Editing an antibody Fv against Phi92_gp183

The surface of Phi92_gp183 covered by this antibody Fv consisted mostly of loops around a short stretch of strand, with a mixture of charged, polar and hydrophobic side chains. All structures and binding outcomes described here were computed predictions, and none was measured.

Target sequence: MRKVNVEVLEKFKNTRDCTIGKVYEAILLEDGDIVPAPYHAFNGQVSKVEGGLAICFIDDVGDAVAFPIINKEDKLKITELN

Starting Fv: VH: EVQLQQSGPELEKPGASVKISCMASGYTFTKYIMNWVKQSNGKSLEWIGNILPGDGDTRYNQKFKDKATLTVDKSSSTAYMQLKSLTSEDSAVYYCARDGSERSGLSGLGYWGQGTSVTVSS VL: DIVMTQSPATLSVTPGDRVSLSCRASQSILFLLHWYQQKSHESPRLLIKYASQSVIPSRFSGSGSGSDFTLSINSVEPEDVGVYYCQNDNEWPLTFGSGTKLEIK

A model of the two together, with the target as the first chain:
Amino acid sequence: MRKVNVEVLEKFKNTRDCTIGKVYEAILLEDGDIVPAPYHAFNGQVSKVEGGLAICFIDDVGDAVAFPIINKEDKLKITELN
Amino acid sequence: EVQLQQSGPELEKPGASVKISCMASGYTFTKYIMNWVKQSNGKSLEWIGNILPGDGDTRYNQKFKDKATLTVDKSSSTAYMQLKSLTSEDSAVYYCARDGSERSGLSGLGYWGQGTSVTVSS
Amino acid sequence: DIVMTQSPATLSVTPGDRVSLSCRASQSILFLLHWYQQKSHESPRLLIKYASQSVIPSRFSGSGSGSDFTLSINSVEPEDVGVYYCQNDNEWPLTFGSGTKLEIK
Repeated sequence: MRKVNVEVLEKFKNTRDCTIGKVYEAILLEDGDIVPAPYHAFNGQVSKVEGGLAICFIDDVGDAVAFPIINKEDKLKITELN
Repeated sequence: EVQLQQSGPELEKPGASVKISCMASGYTFTKYIMNWVKQSNGKSLEWIGNILPGDGDTRYNQKFKDKATLTVDKSSSTAYMQLKSLTSEDSAVYYCARDGSERSGLSGLGYWGQGTSVTVSS
Repeated sequence: DIVMTQSPATLSVTPGDRVSLSCRASQSILFLLHWYQQKSHESPRLLIKYASQSVIPSRFSGSGSGSDFTLSINSVEPEDVGVYYCQNDNEWPLTFGSGTKLEIK
């Protein structure tokens, strides 16, 4: 998993409480990565990324969001941090 | 304590319109998304759309955007769904269902109304 | 639209059995999946959110991530008779599987 910046270019369900043009500090998850806290499923069970890339960050209302980026690549701008 | 009370059964003719109500209590109506779901033949579930009562923002399943209109009355804490141009394929049970989380949308449909049966006669 | 495929369509069991119900999404949805129970003449009831977070007592558990998900009942009771649905929560439109009917033989 890697630290990245994500900018929302066009909103969709997972980014409904985001602002277009705002940059969020995010974690890019790769196939096989364990979703970290606070973005994991609750009750102590772990979730593993399967079938591609996922991204997680905190939205404008303070909610932890995590979702796969398949079919959403043109709605996000992802930039790695130095 | 969260309750969603739907209006009673409807029997209509083809081409008519019907408006189903869902009266909410036990929570802050304006802060939680209200969803509508169609159940056909007692099994098939289809999401129709949702509305955030606080600002009236709506989302529709494309399949239903020319069939259903979602509205709210904040003063009575009541959500409405109007179905127009009814056909026999609109015969179903319709549910309102509240999102489990404020504003962010979906942590699951945690609270459901009792359902409203709509029957469209031939 | 994300297609949710459930199997089997009907599952006949004996009280005390451990059973598993399958749900497959047509693309990865991470853990953004919920399970519902609907008993005869009742509204659906949320059982599991986010693939694995139980909403009600522990006989029900959920597992899976990505596109393949399982609802498990570790000891079936007669009151568990009903239809079980999985639901995509990754994107609009929200979509449901066709359901698995659980019955006692």

Binder residues carry H: or L: for the heavy or light chain, and target residues have no prefix. Numbering is sequential along each chain. The starting Fv served as the first running best.

The first variant was H:D57E + L:N90D. H:Asp57 had no steady contact, while L:Asn90 in CDR-L3 lay against Pro68 and made a backbone hydrogen bond to Asn14. The variant was predicted to bind more strongly and became the running best. H:Glu57 formed a salt bridge with Arg16, and L:Asp90 formed one with Lys72 while staying on Pro68. Either charge pair could explain the gain.

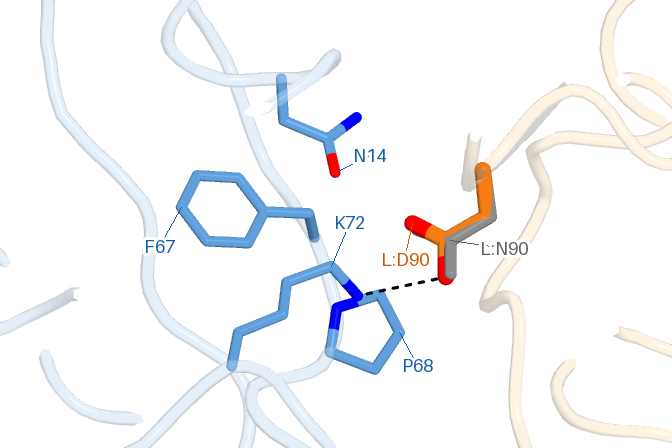
L:N90D, with the old side chain in gray, the new one in orange, and target residues Asn14, Pro68 and Lys72 in blue. Here and below, any dashes link polar atoms that lie close in one sampled model; some don't hold up in repeat predictions, and the text doesn't count them.

In H:L106D + L:I29L + L:L30N, the well-connected residue was L:Leu30 in CDR-L1, nestled among Val49, Ala54, Ala66, Phe67 and Pro68. Against the running best, the variant lost heavily on predicted affinity. The pose shifted, and L:Asn30 bonded to the Glu50 backbone but kept only Val49 and Pro68 of its old partners. An amide probably suited this hydrophobic patch poorly.

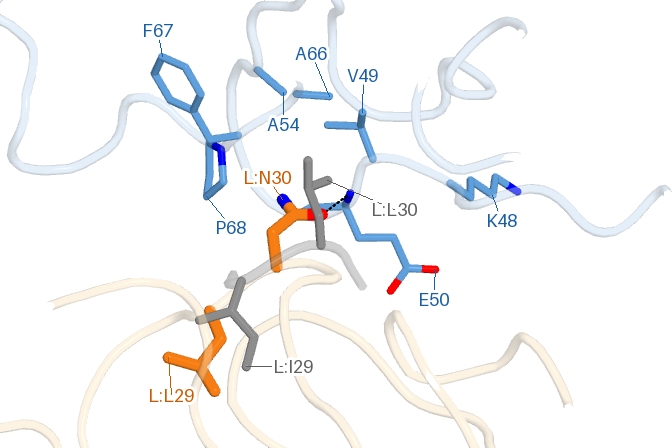
L:L30N + L:I29L beside Val49, Glu50, Phe67 and Pro68.

L:L30I + L:S52N + L:D89L changed the same leucine, a serine grazing Phe42 and Gln45, and an aspartate salt-bridged to Lys13. Here the prediction was for far worse binding. No reliable pose emerged, so blaming the missing charge or the branched isoleucine would be guesswork.

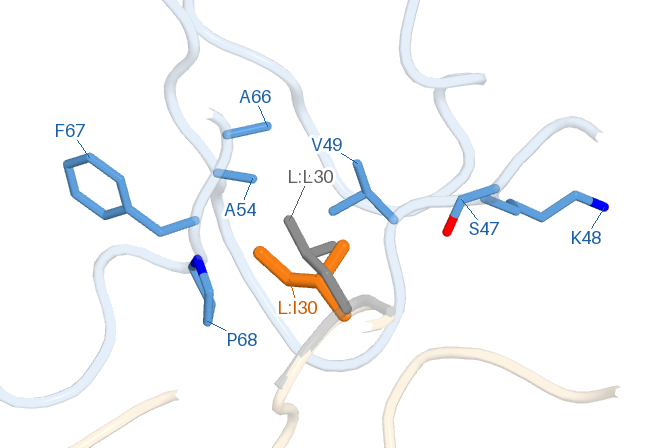
L:L30I near Val49, Ala66 and Phe67, with the variant laid onto the earlier pose.

H:S104F + L:D89T replaced a CDR-H3 serine without steady contacts and, again, the partner of Lys13. Following these edits, the modelled complex was much less stable. The Fv sat differently, with H:Phe104 against Met1, Arg2, Leu28, Glu30 and Leu53, and L:Thr89 unengaged. Losing the salt bridge may have undermined the original pose.

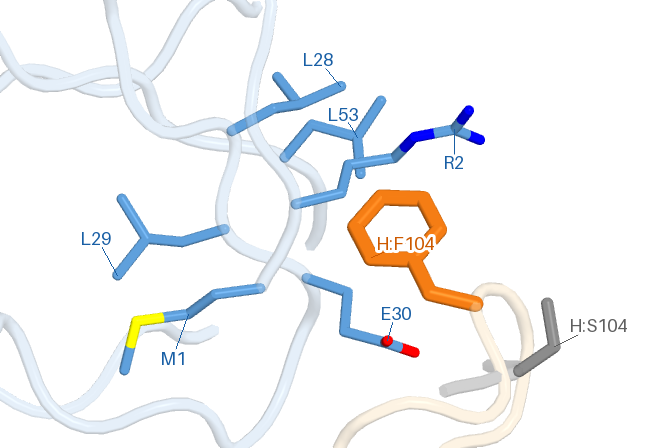
H:S104F among Met1, Arg2, Leu28, Glu30 and Leu53, with the old binder laid onto the new pose.

Next came H:L106N + L:L32Y + L:E91D. H:Leu106 had no steady partner, L:Leu32 touched Phe67, and L:Glu91 paired with Lys72. Versus the running best, the variant was computed to bind tighter, and its edits were carried forward. L:Tyr32 hydrogen-bonded to Asn14 and the Ala66 backbone, L:Asp91 traded the salt bridge for a bond to the Lys13 backbone, and H:Asn106 brushed Lys13 and Asn14. The new hydrogen bonds plausibly helped, though no edit was isolated.

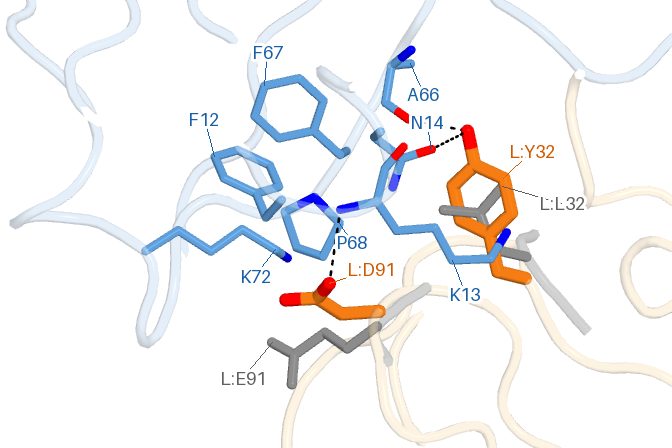
L:L32Y + L:E91D with Lys13, Asn14, Ala66 and Lys72.

H:I33A + L:L94E altered a CDR-H1 isoleucine that by then had no steady contact and a CDR-L3 leucine resting on Lys13. The variant was expected to show stronger binding and became the running best. L:Glu94 gave Lys13 a second salt bridge, and H:Asn106 engaged Lys13 and Arg16, although L:Tyr32 let go of Asn14. Charge pairing seemed the likely reason, but H:Ala33 could have contributed indirectly.

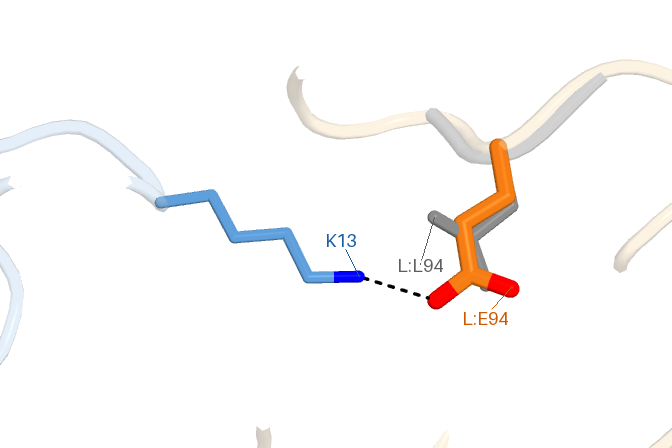
L:L94E next to Lys13.

L:Y32P + L:Y50N removed two tyrosines, the first bonded to the Ala66 backbone and the second, in CDR-L2, contacting Ala41, Phe42 and Gln45. On predicted affinity, the variant lost by a wide margin. L:Pro32 held no contact, and L:Asn50 only skimmed Ala41 and Phe42. Both were probably too small to replace the rings.

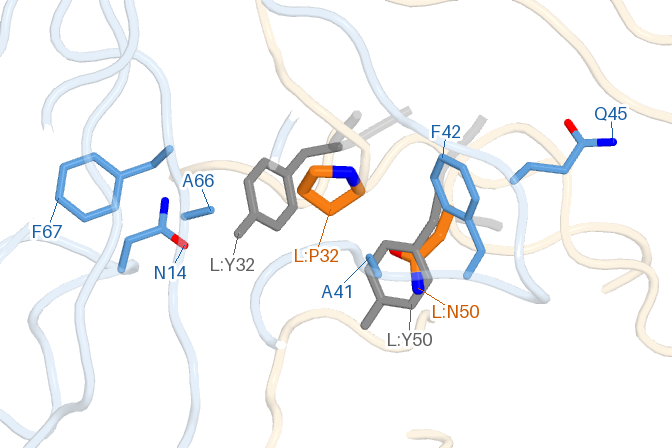
L:Y50N + L:Y32P near Ala41, Phe42, Gln45 and Ala66.

L:Y50R + L:D90Q + L:D91E changed that CDR-L2 tyrosine and the two aspartates beside Lys72. This one was predicted to bind worse. L:Arg50 held Ala41 but not Phe42, and the Lys72 salt bridge passed from the now neutral L:Gln90 to L:Glu91. With that bridge replaced, lost aromatic packing was a plausible cost.

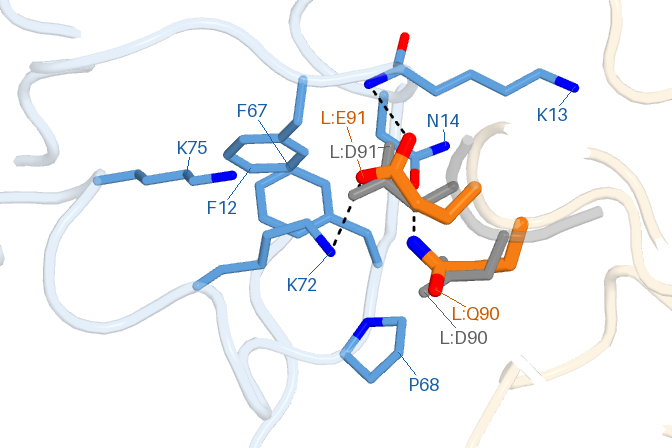
L:D90Q + L:D91E with Lys13, Asn14, Pro68 and Lys72.

In L:S28K + L:Q53V, the serine had bonded to the Glu50 backbone and touched Gly51, while the glutamine leaned on Phe42. After the edits, the computed complex was far less stable. Both replacements still touched those neighbours, but the hydrogen bond vanished and L:Leu30 came off Val49. Lysine formed no salt bridge with Glu50, suggesting that the backbone was the useful partner there.

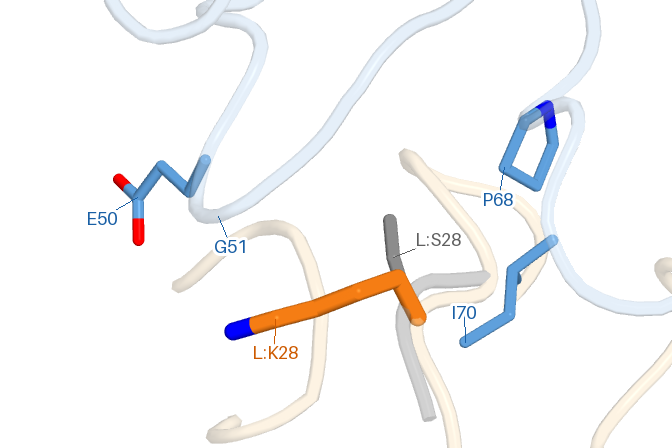
L:S28K beside Glu50 and Gly51.

H:N106V + L:S28K + L:D91Y repeated that lysine and replaced hydrogen-bond partners of Arg16 and the Lys13 backbone. Compared with the running best, predicted binding was much weaker. H:Val106 touched Lys13, L:Lys28 lay as before, and L:Tyr91 met Phe12 and Lys72. All three positions lost their hydrogen bonds, which packing apparently could not offset.

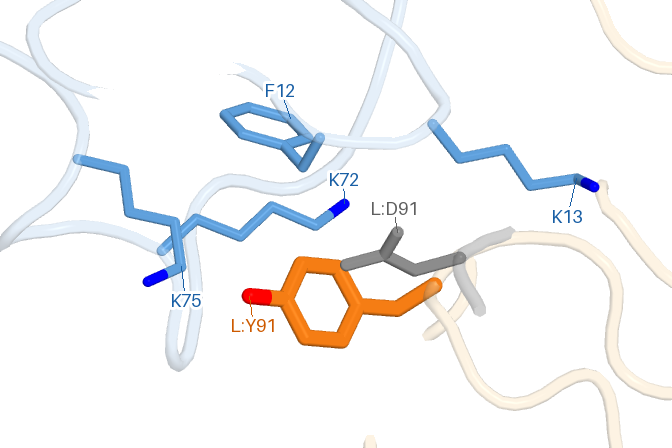
L:D91Y among Phe12, Lys13 and Lys72.

H:R103Q + H:G105P edited CDR-H3, where the arginine bridged to Asp17 and Asp63 and the glycine made a backbone bond to Lys13. Expected binding was on par with the running best, which stayed in place. H:Gln103 made a backbone bond to Arg16, and H:Pro105 rested against Lys13 and Arg16. Either these contacts compensated or the arginine's salt bridges were worth little.

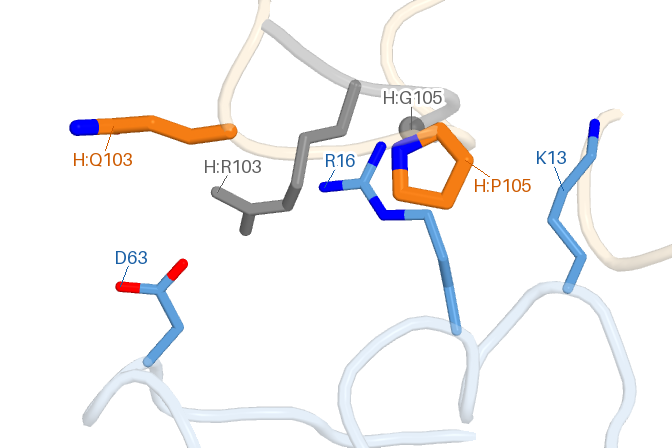
H:R103Q + H:G105P near Lys13, Arg16 and Asp63, with the old binder laid onto the new pose.

H:R103K + L:Y32L + L:D89R changed that arginine, the tyrosine at Ala66 and an aspartate paired with Lys13. The variant fell far behind on modelled affinity. H:Lys103 kept the Asp63 bridge, but L:Leu32 made only glancing contacts and L:Arg89 put a positive charge beside Lys13. Repulsion probably compounded the loss of the tyrosine's bond.

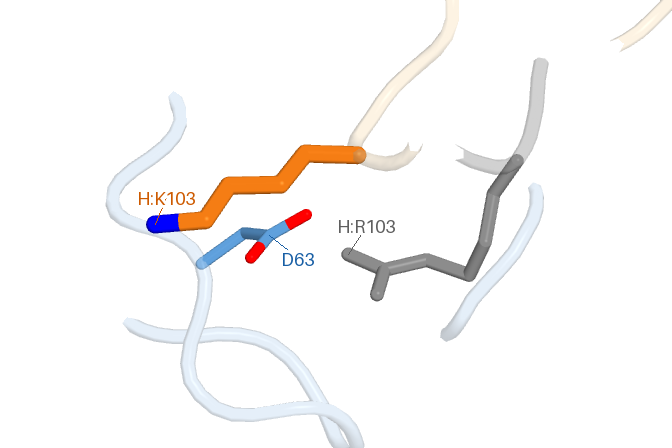
H:R103K beside Asp63, with the old binder laid onto the new pose.

L:Y32R + L:S52R + L:D89L revisited those two light-chain sites, along with a serine at the edge of Phe42. The predicted result was much poorer binding. L:Arg32 preserved the Ala66 bond and L:Arg52 reached Gln45 and the Val46 backbone, but L:Leu89 kept only a backbone bond to Lys13. The missing salt bridge was a likely cause, perhaps alongside the added positive charge.

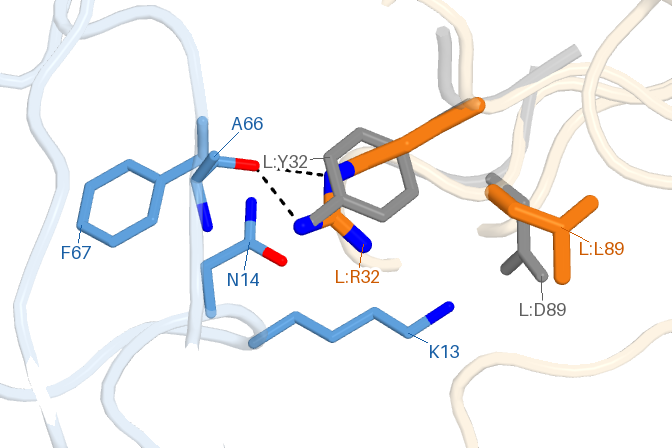
L:Y32R + L:D89L with Lys13, Asn14 and Ala66.

H:R103P + L:I29L + L:F31P replaced the bridging arginine, an isoleucine grazing Pro68, and a phenylalanine set against Val35, Ala41 and Gln45. With these edits, the complex was predicted to be far less stable. H:Pro103 had no steady contact, L:Leu29 still grazed Pro68, and L:Pro31 touched only Phe42. Losing the aromatic ring probably hurt, and the prolines may have strained their loops.

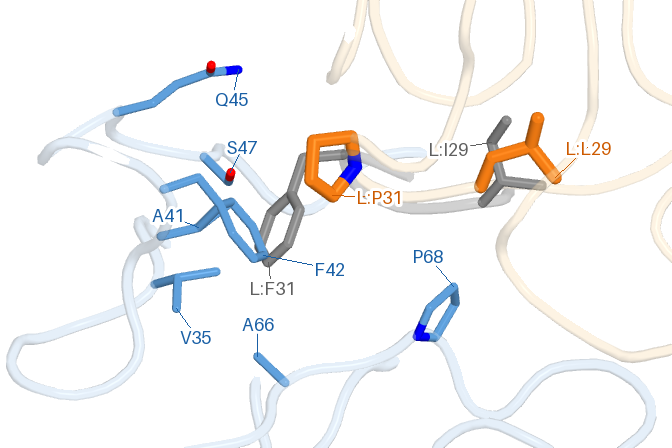
L:F31P + L:I29L near Val35, Ala41, Phe42 and Pro68.

H:G105H + L:S28G exchanged the glycine bonded to Lys13 and the serine bonded to Glu50. Set against the running best, the variant was computed to bind more weakly. H:His105 engaged Arg16, but its two neighbours lost their bonds to that residue. L:Gly28 lacked the Glu50 bond, and L:Asp68 came close to Glu50, acid against acid. Either disturbance could have been responsible.

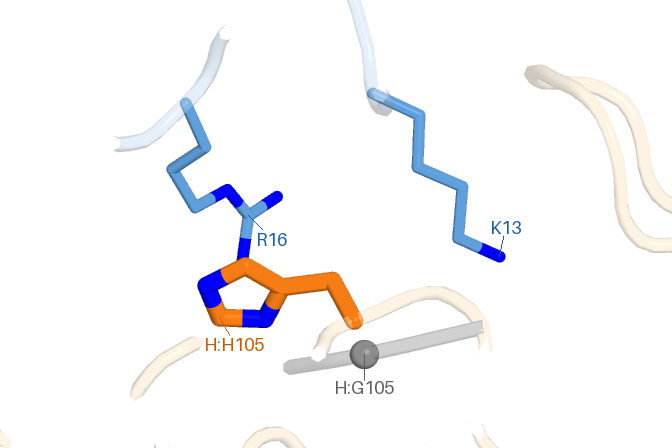
H:G105H beside Lys13 and Arg16.

L:Y32L + L:D90Y replaced the Ala66 partner and the aspartate contacting Asn14, Pro68 and Lys72. The variant was expected to show far weaker binding. L:Tyr90 covered Phe67 and Pro68 and bonded to the Pro68 and Ile70 backbones, while L:Leu32 scarcely reached the target. The new contacts apparently could not repay the lost Lys72 bridge and Ala66 bond.

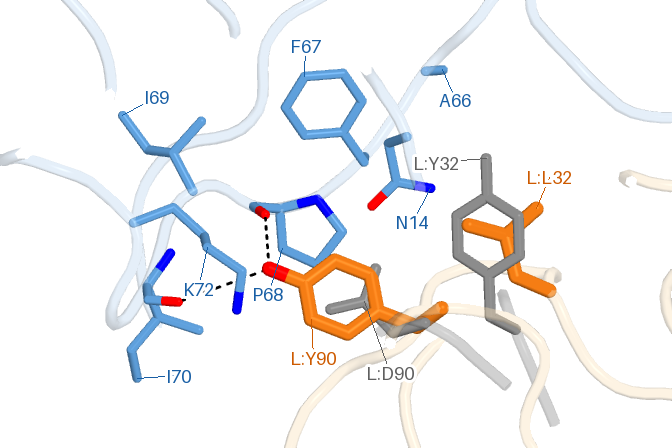
L:D90Y + L:Y32L with Ala66, Phe67, Pro68, Ile70 and Lys72.

H:S104K + L:Q27L + L:S28N changed residues hydrogen-bonded to Arg16, Asn71 and Glu50, respectively. Against the running best, it lost badly on predicted affinity. L:Asn28 retained the Glu50 bond, but H:Lys104 merely brushed Arg16 and L:Leu27 kept only Ile70. Those lost bonds, and a lysine placed near an arginine, may explain the drop.

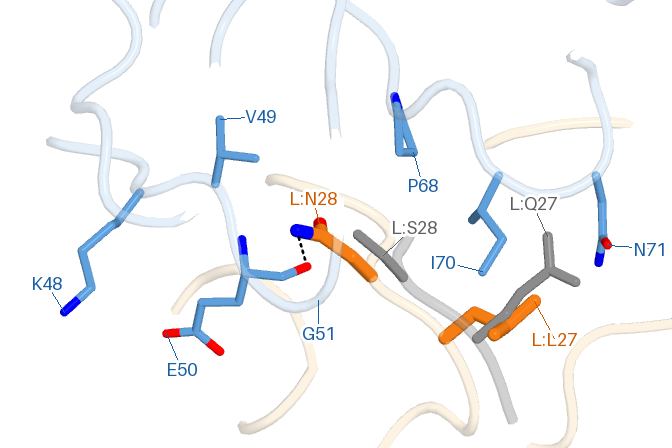
L:S28N + L:Q27L near Glu50, Pro68, Ile70 and Asn71.

H:R103H + L:F31Y swapped the arginine at Asp17 and Asp63 and the phenylalanine at Val35, Ala41 and Gln45. Predicted binding came out about the same, and the edits were not kept. H:His103 made only faint contacts, while L:Tyr31 left Val35, kept Ala41 and Gln45, and added His40 and a bond to the Tyr39 backbone. Both edits may have been tolerated, or their effects may have cancelled.

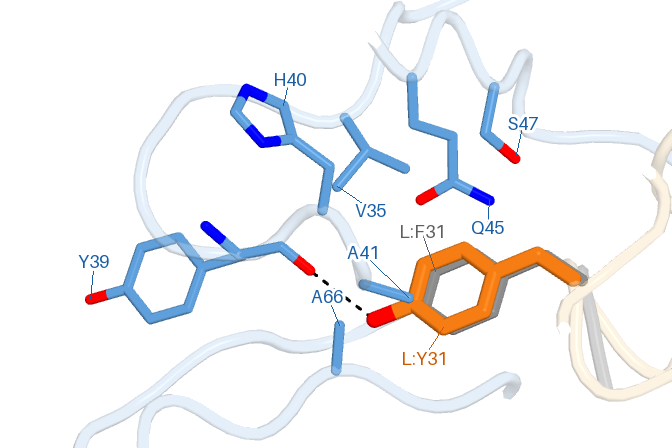
L:F31Y among Val35, Tyr39, His40, Ala41 and Gln45.

The best design overall therefore carried H:I33A + H:D57E + H:L106N + L:L32Y + L:N90D + L:E91D + L:L94E. It was predicted to bind far better than the start, with a confidently modelled interface, although the early bridge from H:Glu57 to Arg16 was no longer among its contacts.

Final Fv: VH: EVQLQQSGPELEKPGASVKISCMASGYTFTKYAMNWVKQSNGKSLEWIGNILPGDGETRYNQKFKDKATLTVDKSSSTAYMQLKSLTSEDSAVYYCARDGSERSGNSGLGYWGQGTSVTVSS VL: DIVMTQSPATLSVTPGDRVSLSCRASQSILFYLHWYQQKSHESPRLLIKYASQSVIPSRFSGSGSGSDFTLSINSVEPEDVGVYYCQNDDDWPETFGSGTKLEIK

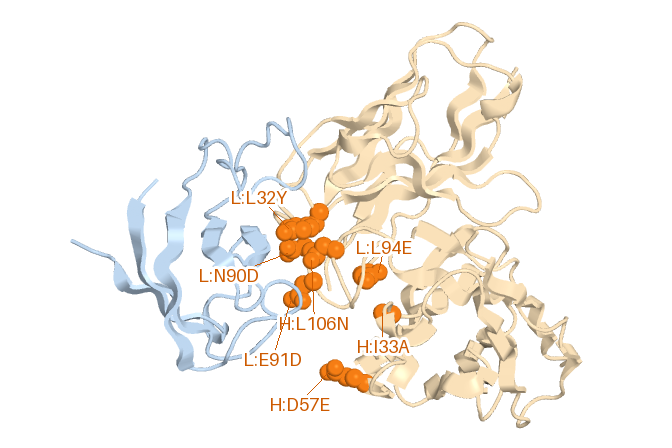
The whole final complex, with the target in pale blue, the binder in pale orange and side chains that differ from the start as orange spheres.

Since edits always came in groups, the lessons for single positions remained inferences. The predictions favored an acidic CDR-L3 facing the target's lysines, with L:Asp89 and L:Glu94 on Lys13, L:Asp90 on Lys72 and L:Asp91 touching both. They also favored a hydrophobic L:Leu30 against Val49 and Ala66 to Pro68, aromatic rings at L:Phe31 and L:Tyr50 around Ala41, and L:Tyr32 reaching the Ala66 backbone. Neutral hydrogen-bonding side chains suited L:Gln27, L:Ser28 and H:Asn106, whereas H:Arg103 looked replaceable in some combinations. The changes to avoid, by these predictions, were removing the acid at L:Asp89, adding positive charge near Lys13 or Arg16, replacing the small L:Ser28, and trading the CDR-L1 and CDR-L2 aromatics for nonaromatic side chains.